Q: The target is a sugar ABC transporter permease from unclassified Cyanobacteriota, possibly a single domain: MKVTISLNDPDLSDEALQRYVEALVPQVKEVDGVEDATLVPFNQALAVAGMTPKSVGGFLIGAMQAEVNFENIGKLWNFLKDRLANKSLEAAFEAPDGRKFTGKANNQEDFEFLMQQAEEFFKA

The starting antibody Fv, numbered sequentially along each chain, is: VH: QVQLVQSGAELKKPGASVKLSCKASGYTFTKDVISWVKQATGQGLEWIGEIIPALDDTYYNEKFKGRATLTADKSTSTAYMELRSLRSEDSAVYFCARIGSPSAMDIWGTGTTVTVSS VL: DIQMTQSPSSLSASVGDRVTITCKASDHIYNYLAWYQQKPGQAPRLLISGGNKLHTGVPSRFSGSGTGKDYTLTISSLQPEDFATYYCQQLYGISVTFGGGTKVEIK

Structure prediction before any mutation:
């Protein structure tokens, strides 16, 4: 399953946000059940509804993409929740059959609601 | 005008510690990354690590991990680098720099010379 | 860590010469590359960011090019003030690494 996550933090410059995400990518790779994680190419990100497109070096600023085992997606979310305090999140999920789910979260309660919706989307 | 003003030269004995300061002005200190770079006399540039002051997040070159500590004081817009267990190989000029352009350190401090001698 | 191999380590040139300096990364760095100029006793000065973006206030005789792992700094017509040491730097990985430097000397 492919998960694309775009972060926004009004307290950071675009450059600082991108350095933060670059540091997160290898940590996400270490999460149990994550097979790969990368920065998101800008042209690929334009297909994700609800994302705010900005780029540096051909990559979407504030964005990462992970290949994750569906059974372990909760571990990925718990890891991100611990790291993303006070940041807004835009996320896109792609099911193996090609269905896409997108959503936004601007606070902790939105974050948890978005994750509940994503889990129900994948149960189908 | 954007500036990074660094503390004065330091003379230390082996085994001591040093704490260098880097005061920012002319921009919002907490929004950008502060990086630290070592240059020994006649040598190239070596990255020590960086701090994101808004998050208090630090990342270190493995070579310096365990000896270097990066901190920031948001109220004074000042970054600090402490280097412990000094040895003669630590004699160098130490720069702070802001990462404020895409993929680049766009503002550099003037450097602090640290001399470690017996 | 991504290693940066910079060449040459030094060169001699005359005013008006075209000078080319190269950096090779050990892995793809996706234009997360900067070029710096440093004169003795001074801090480095940013010339080029993002592989090819001229920094504000830098003369247009400086240019950057390259993609993937291979990057080039070019000085189209060397001036007296351009005799200095030049460094490349990658900022794609968590660990920042610099090239070994290229000293440009008067012939």
């Amino acid at each position: 399953m492919k998960v694309t996550i775009s972060l926004n933090d009004p307290d950071l410059s675009d450059e600082a946000l991108q350095r933060y995400v670059e540091a997160l990518v290898p940590q996400v790779k270490e999460v149990d059940g994550v097979e790969d994680a990368t920065l998101v190419p800008f042209n690929q990100a334009l297909a994700v509804a609800g994302m705010t497109p900005k780029s540096v070096g051909g990559f979407l600023i504030g964005a990462m993409q992970a290949e994750v085992n569906f059974e372990n997606i909760g571990k990925l979310w718990n890891f991100l929740k611990d790291r993303l305090a006070n940041k807004s999140l835009e996320a896109a999920f792609e099911a193996p059959d090609g269905r896409k789910f997108t959503g936004k979260a601007n606070n902790q309660e939105d974050f948890e609601f978005l994750m509940q919706q994503a889990e129900e989307f994948f149960k189908a | 005008q954007v500036q990074l003003v660094q503390s004065g030269a330091e003379l230390k004995k082996p085994g001591a510690s040093v704490k260098l300061s880097c005061k920012a002005s002319g921009y919002t200190f907490t929004k950008d990354v502060i990086s630290w770079v070592k240059q020994a006399t006649g040598q190239g540039l070596e990255w020590i690590g960086e701090i994101i002051p808004a998050l208090d997040d630090t990342y270190y070159n493995e070579k310096f991990k365990g000896r270097a500590t990066l901190t920031a004081d948001k109220s004074t817009s000042t970054a600090y680098m402490e280097l412990r267990s000094l040895r003669s190989e630590d004699s160098a000029v130490y720069f702070c720099a802001r990462i404020g352009s895409p993929s680049a350190m766009d503002i550099w401090g003037t450097g602090t010379t640290v001399t470690v001698s017996s | 860590d991504i290693q940066m191999t910079q060449s040459p380590s030094s060169l001699s040139a005359s005013v008006g010469d075209r000078v080319t300096i190269t950096c090779k990364a050990s892995d793809h760095i996706y234009n997360y590359l900067a070029w710096y100029q440093q004169k003795p006793g001074q801090a480095p000065r940013l010339l080029i960011s993002g592989g090819n973006k001229l920094h504000t206030g830098v003369p247009s005789r400086f240019s950057g090019s390259g993609t993937g792992k291979d990057y080039t700094l070019t000085i189209s017509s060397l001036q007296p003030e351009d005799f200095a040491t030049y460094y490349c730097q990658q900022l794609y990985g968590i660990s920042v690494t610099f090239g070994g430097g290229t000293k440009v000397e008067i012939k």

A: All structures and binding changes here are predictions, not measurements.

Q: Round one is H:V33I/L:Y92N/L:G93I. Heavy-chain H:Val33 rests against the target's Ala16 and Arg19, light-chain L:Tyr92 meets Phe59, and L:Gly93's backbone hydrogen-bonds to Arg19. Which way does predicted affinity move?

A: Hardly at all, so the start remains the current lead. H:Ile33 keeps both contacts, L:Asn92 loses Phe59, and L:Ile93's backbone bonds to Glu22 instead. New links to Lys87 may offset the losses.

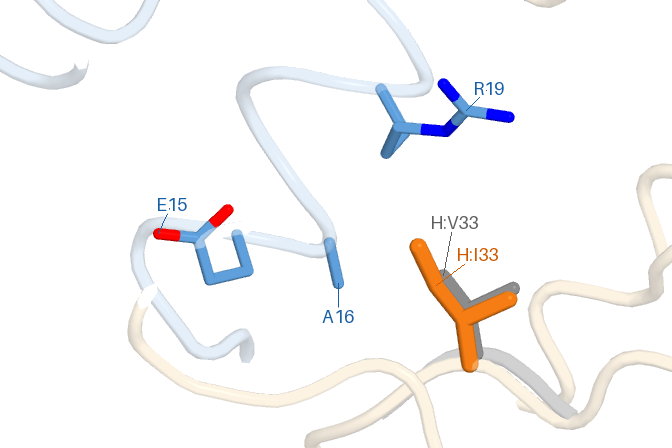
H:V33I beside Glu15, Ala16 and Arg19, with old side chains gray, new ones orange and target residues blue. Dashes in these pictures mark polar contacts in a single prediction; the text counts only contacts that most of the models share.

Q: In H:T30S/H:D32Q/H:Y59F, H:Thr30 grazes Asp11 and Leu12, H:Asp32 hydrogen-bonds to Ser13 near the like-charged Glu15, and H:Tyr59 contacts Ala23. What is the expected outcome?

A: Binding is likely impaired. No reliable complex emerges, and none of the three can be singled out.

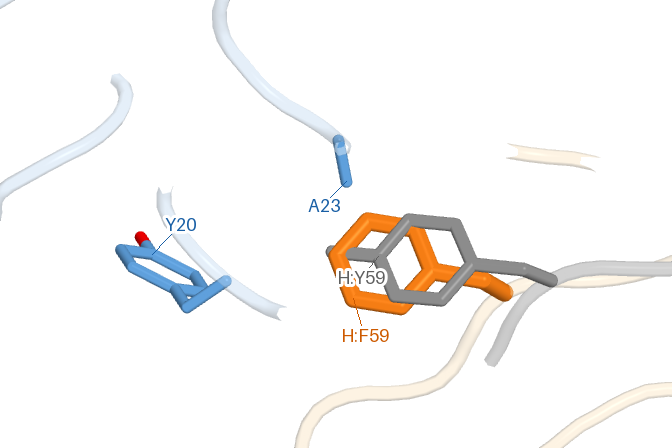
H:Y59F with Tyr20 and Ala23.

Q: Consider H:K31I/H:E50W/H:S103F. H:Lys31 hydrogen-bonds to Pro10's backbone and to Ser13, H:Glu50 forms a salt bridge with Arg19, and H:Ser103 brushes Val56. What is the effect?

A: Predicted affinity falls sharply, leaving the binder's placement uncertain. Losing Arg19's charge partner is one plausible cause, and crowding by two new aromatics is another.

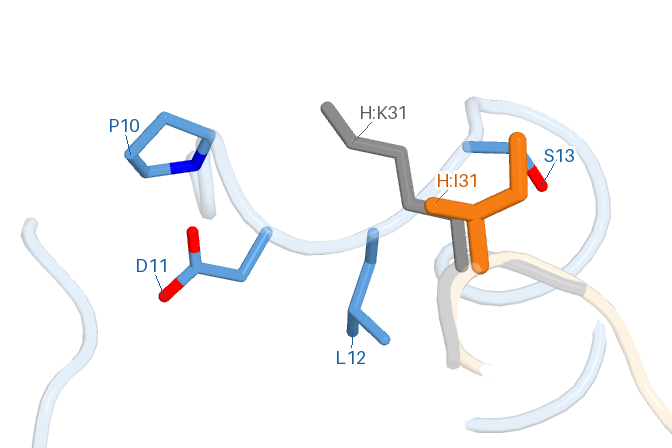
H:K31I with Pro10, Asp11, Leu12 and Ser13.

Q: L:Leu91 lies against Arg19 and hydrogen-bonds to it through the backbone. How is binding affected by L:L91Q?

A: It isn't, really, in the prediction, so the mutation is not kept. Glutamine loses the bond but still touches Arg19, suggesting some tolerance for polarity here.

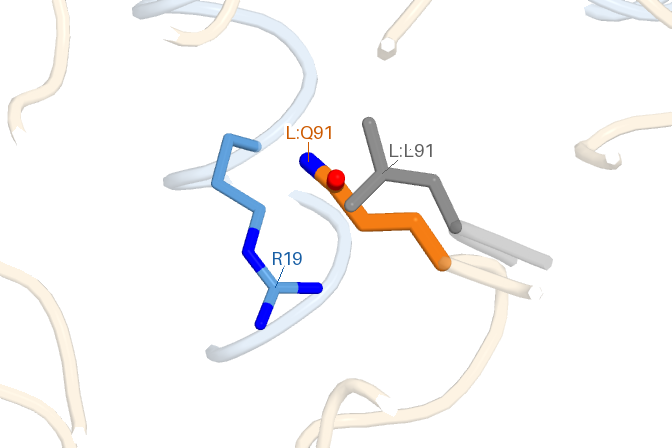
L:L91Q with Arg19.

Q: Next is H:I52V/L:I94T/L:V96A. H:Ile52 contacts Tyr20, L:Ile94 meets Ala23 and Pro26 while its backbone bonds to Arg19, and L:Val96 skims Arg19. Is affinity enhanced?

A: No, it is predicted to be greatly diminished, with no dependable binding geometry. All three mutations remove nonpolar bulk, which may loosen the fit against the target helix.

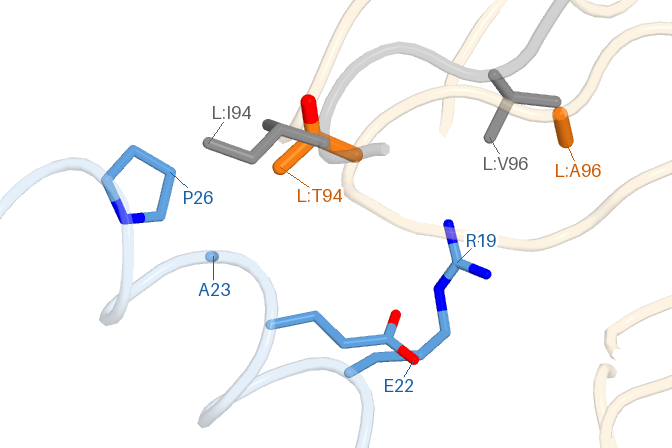
L:I94T/L:V96A with Arg19, Glu22, Ala23 and Pro26.

Q: In H:I52M/H:A54W/H:G100R, H:Ile52 again starts against Tyr20, H:Ala54 lightly touches Asp11 and Leu12, and H:Gly100 grazes Glu15. Which way does affinity go?

A: Steeply downward in the prediction, without a trustworthy structure. Tryptophan and arginine may not fit where tiny residues sit, though neither is tested alone.

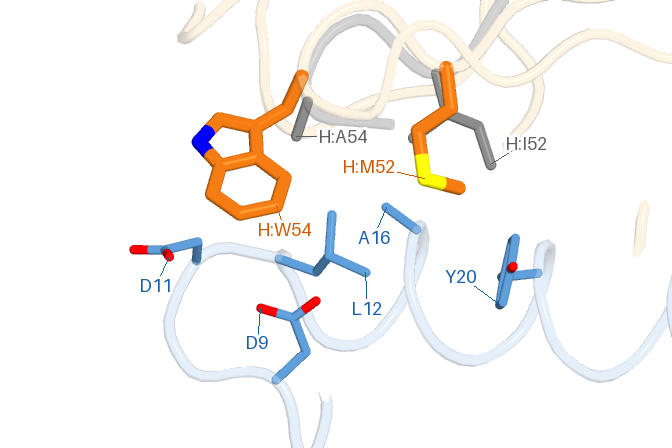
H:I52M/H:A54W with Asp9, Asp11, Leu12, Ala16 and Tyr20.

Q: L:Val96 only just reaches Arg19. What is expected of L:V96K against the current lead?

A: Binding is likely weaker, and the complex is poorly defined. A positive charge beside Arg19 could repel it.

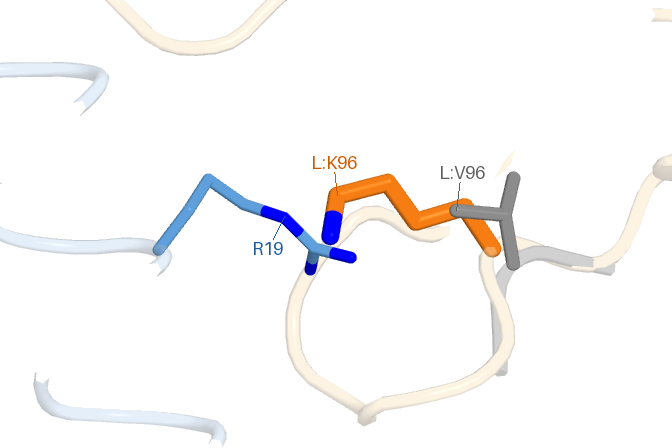
L:V96K near Arg19, with the variant laid onto the earlier design's pose.

Q: L:Tyr30 leans on Phe59. What effect does L:Y30R have?

A: None discernible on predicted affinity, so tyrosine stays. Arginine also lies against Phe59, suggesting its long, flat-ended side chain can replace a ring.

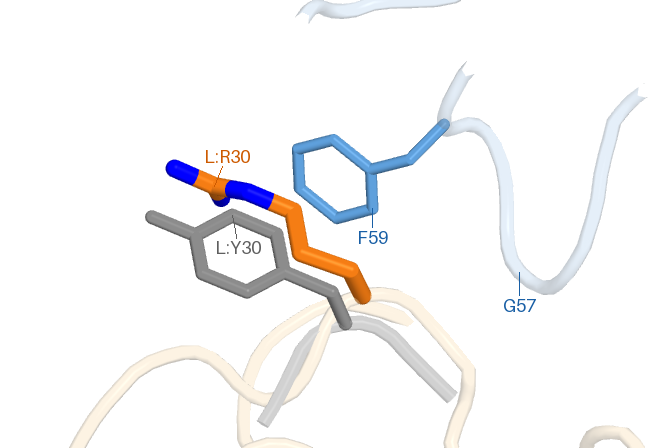
L:Y30R with Gly57 and Phe59.

Q: H:Ile99 makes glancing contact with Glu15 and Arg19. How does H:I99H affect binding?

A: Negatively, by prediction, with no clear docking arrangement. A polar ring may fit this space less well than a branched hydrocarbon.

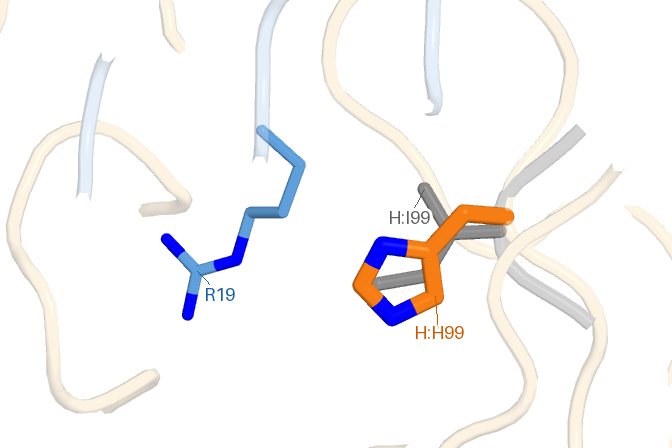
H:I99H with Arg19.

Q: H:Pro102, in CDR-H3, brushes Glu15 and Val56. Does H:P102K enhance affinity?

A: Yes, predicted affinity rises, making this the current lead. Lysine has no lasting target contact, while H:Leu55 and H:Asp57 gain links to Lys87. Those also appear in round one without net benefit, so contacts leave the gain unexplained. Positive charge near Glu15 might help.

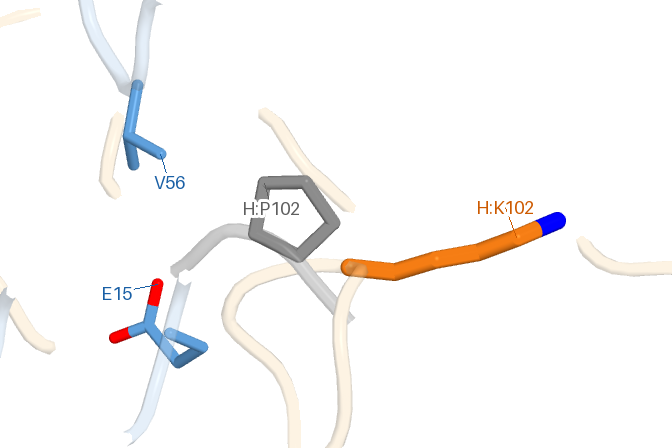
H:P102K with Glu15 and Val56.

Q: H:Asp57 now touches Tyr20 and forms salt bridges with Arg83 and Lys87. What does H:D57M do to affinity?

A: It drops steeply in the prediction, and no convincing complex forms. Neutral methionine cannot pair with either positive residue, which probably explains the loss.

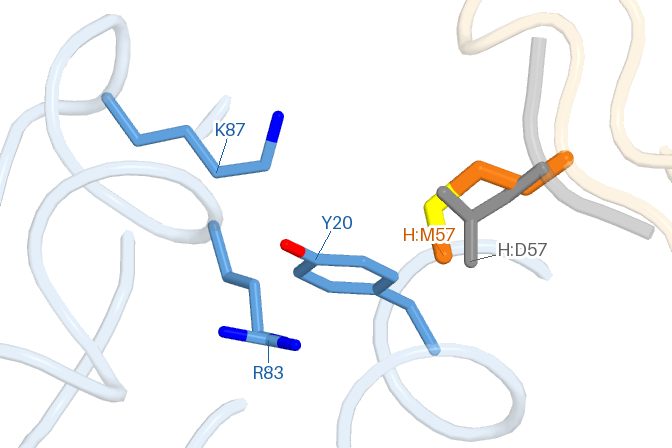
H:D57M with Tyr20, Arg83 and Lys87.

Q: H:Ser103 hydrogen-bonds to Glu15 in the current lead. What is the expected outcome of H:S103T?

A: Binding is likely severely impaired, with the binder's position unresolved. Threonine retains a hydroxyl, so its extra methyl may crowd the site or shift the loop.

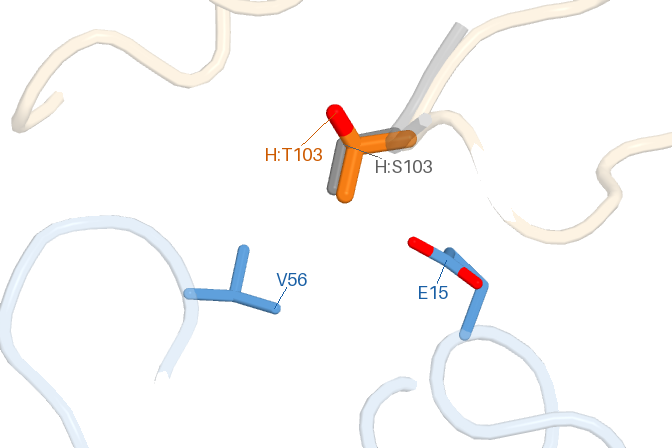
H:S103T with Glu15 and Val56.

Q: H:Lys102 has no persistent partner on the target. What is the effect of H:K102Y?

A: Predicted affinity decreases. Tyrosine reaches Val56 and Gly57, but L:Tyr32 loses Gly57 and H:Ser103 loses its Glu15 bond. The ring may displace its neighbors, and the positive charge is gone.

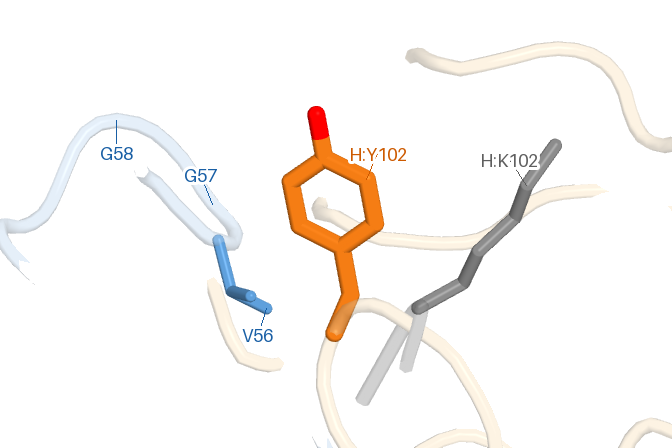
H:K102Y with Val56, Gly57 and Gly58, with the old binder laid onto the new pose.

Q: Back at H:Asp57, which meets Tyr20 and pairs with Arg83 and Lys87, how does H:D57E affect binding?

A: Positively, in the prediction, and it becomes the current lead. Glutamate keeps Tyr20 and both bridges to and rests against Lys87, though the Arg83 bridge is absent here. Unlike methionine, it preserves the charge, and its extra length probably improves the fit.

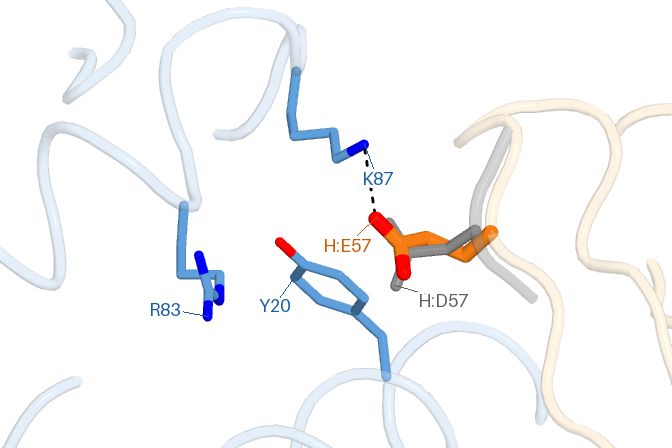
H:D57E with Tyr20, Arg83 and Lys87.

Q: In this lead, H:Ser103 only skims Glu15 and Val56. Does H:S103T enhance affinity here?

A: No, it is predicted to be diminished. Threonine just grazes Glu15, and H:Lys102 gains a backbone bond to that residue. The contacts don't explain the loss, but two setbacks suggest branching is unwelcome.

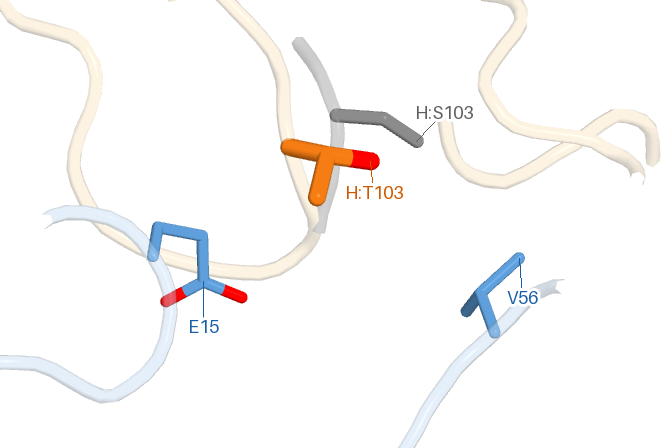
H:S103T in the H:Glu57 background, with Glu15 and Val56.

Q: In H:D32H/H:A54G/H:M105F, H:Asp32 hydrogen-bonds to Ser13, H:Ala54 brushes Leu12, and H:Met105 has no stable target contact. Which way does affinity move?

A: Upward in the prediction, so all three are kept. H:His32 rests against Ser13, H:Gly54 still brushes Leu12, and H:Phe105 stays off the target. H:Ile99 closes on Arg19, and H:Lys102's backbone bonds to Glu15. Removing an acid near Glu15 may help, but round two also does that and fares worse, and no mutation is isolated.

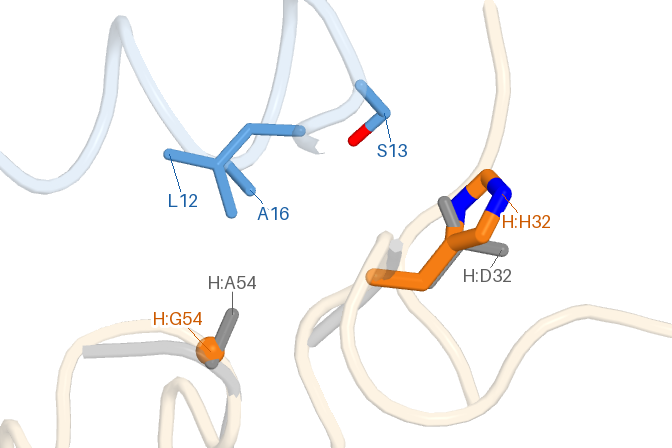
H:D32H/H:A54G with Leu12, Ser13 and Ala16.

Q: Which design is best overall?

A: The one carrying H:D32H/H:A54G/H:D57E/H:P102K/H:M105F, predicted to bind far better than the start through a confidently modelled interface: VH: QVQLVQSGAELKKPGASVKLSCKASGYTFTKHVISWVKQATGQGLEWIGEIIPGLDETYYNEKFKGRATLTADKSTSTAYMELRSLRSEDSAVYFCARIGSKSAFDIWGTGTTVTVSS VL: DIQMTQSPSSLSASVGDRVTITCKASDHIYNYLAWYQQKPGQAPRLLISGGNKLHTGVPSRFSGSGTGKDYTLTISSLQPEDFATYYCQQLYGISVTFGGGTKVEIK

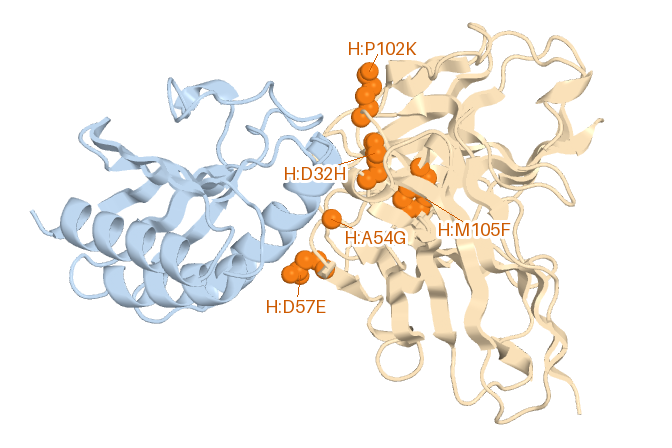
The final complex, with the target pale blue, the binder pale orange and side chains that differ from the start as orange spheres.

Q: What does this target want from a binder?

A: The predictions favor an acid at H:57, preferably glutamate, which pairs with both Arg83 and Lys87 in the final model. In CDR-H3, they favor isoleucine over histidine at H:99, lysine over proline or tyrosine at H:102, and serine over threonine at H:103.

The model also rests on contacts never tested singly. H:Glu50 pairs with Arg19, which the backbones of L:Gly93 and L:Ile94 also hold. Hydrophobic side chains at H:33, H:52, H:55, H:59 and L:94 cover Ala16, Tyr20 and Ala23. H:Lys31 and H:His32 meet the loop around Ser13, and light-chain tyrosines surround Phe59, although L:30 accepts arginine.

The predictions argue against losing the charge at H:57 or placing lysine at L:96 beside Arg19. Less certainly, they disfavor bulky residues at H:54, H:100 and H:103, and trimming the hydrophobic side chains that face the helix.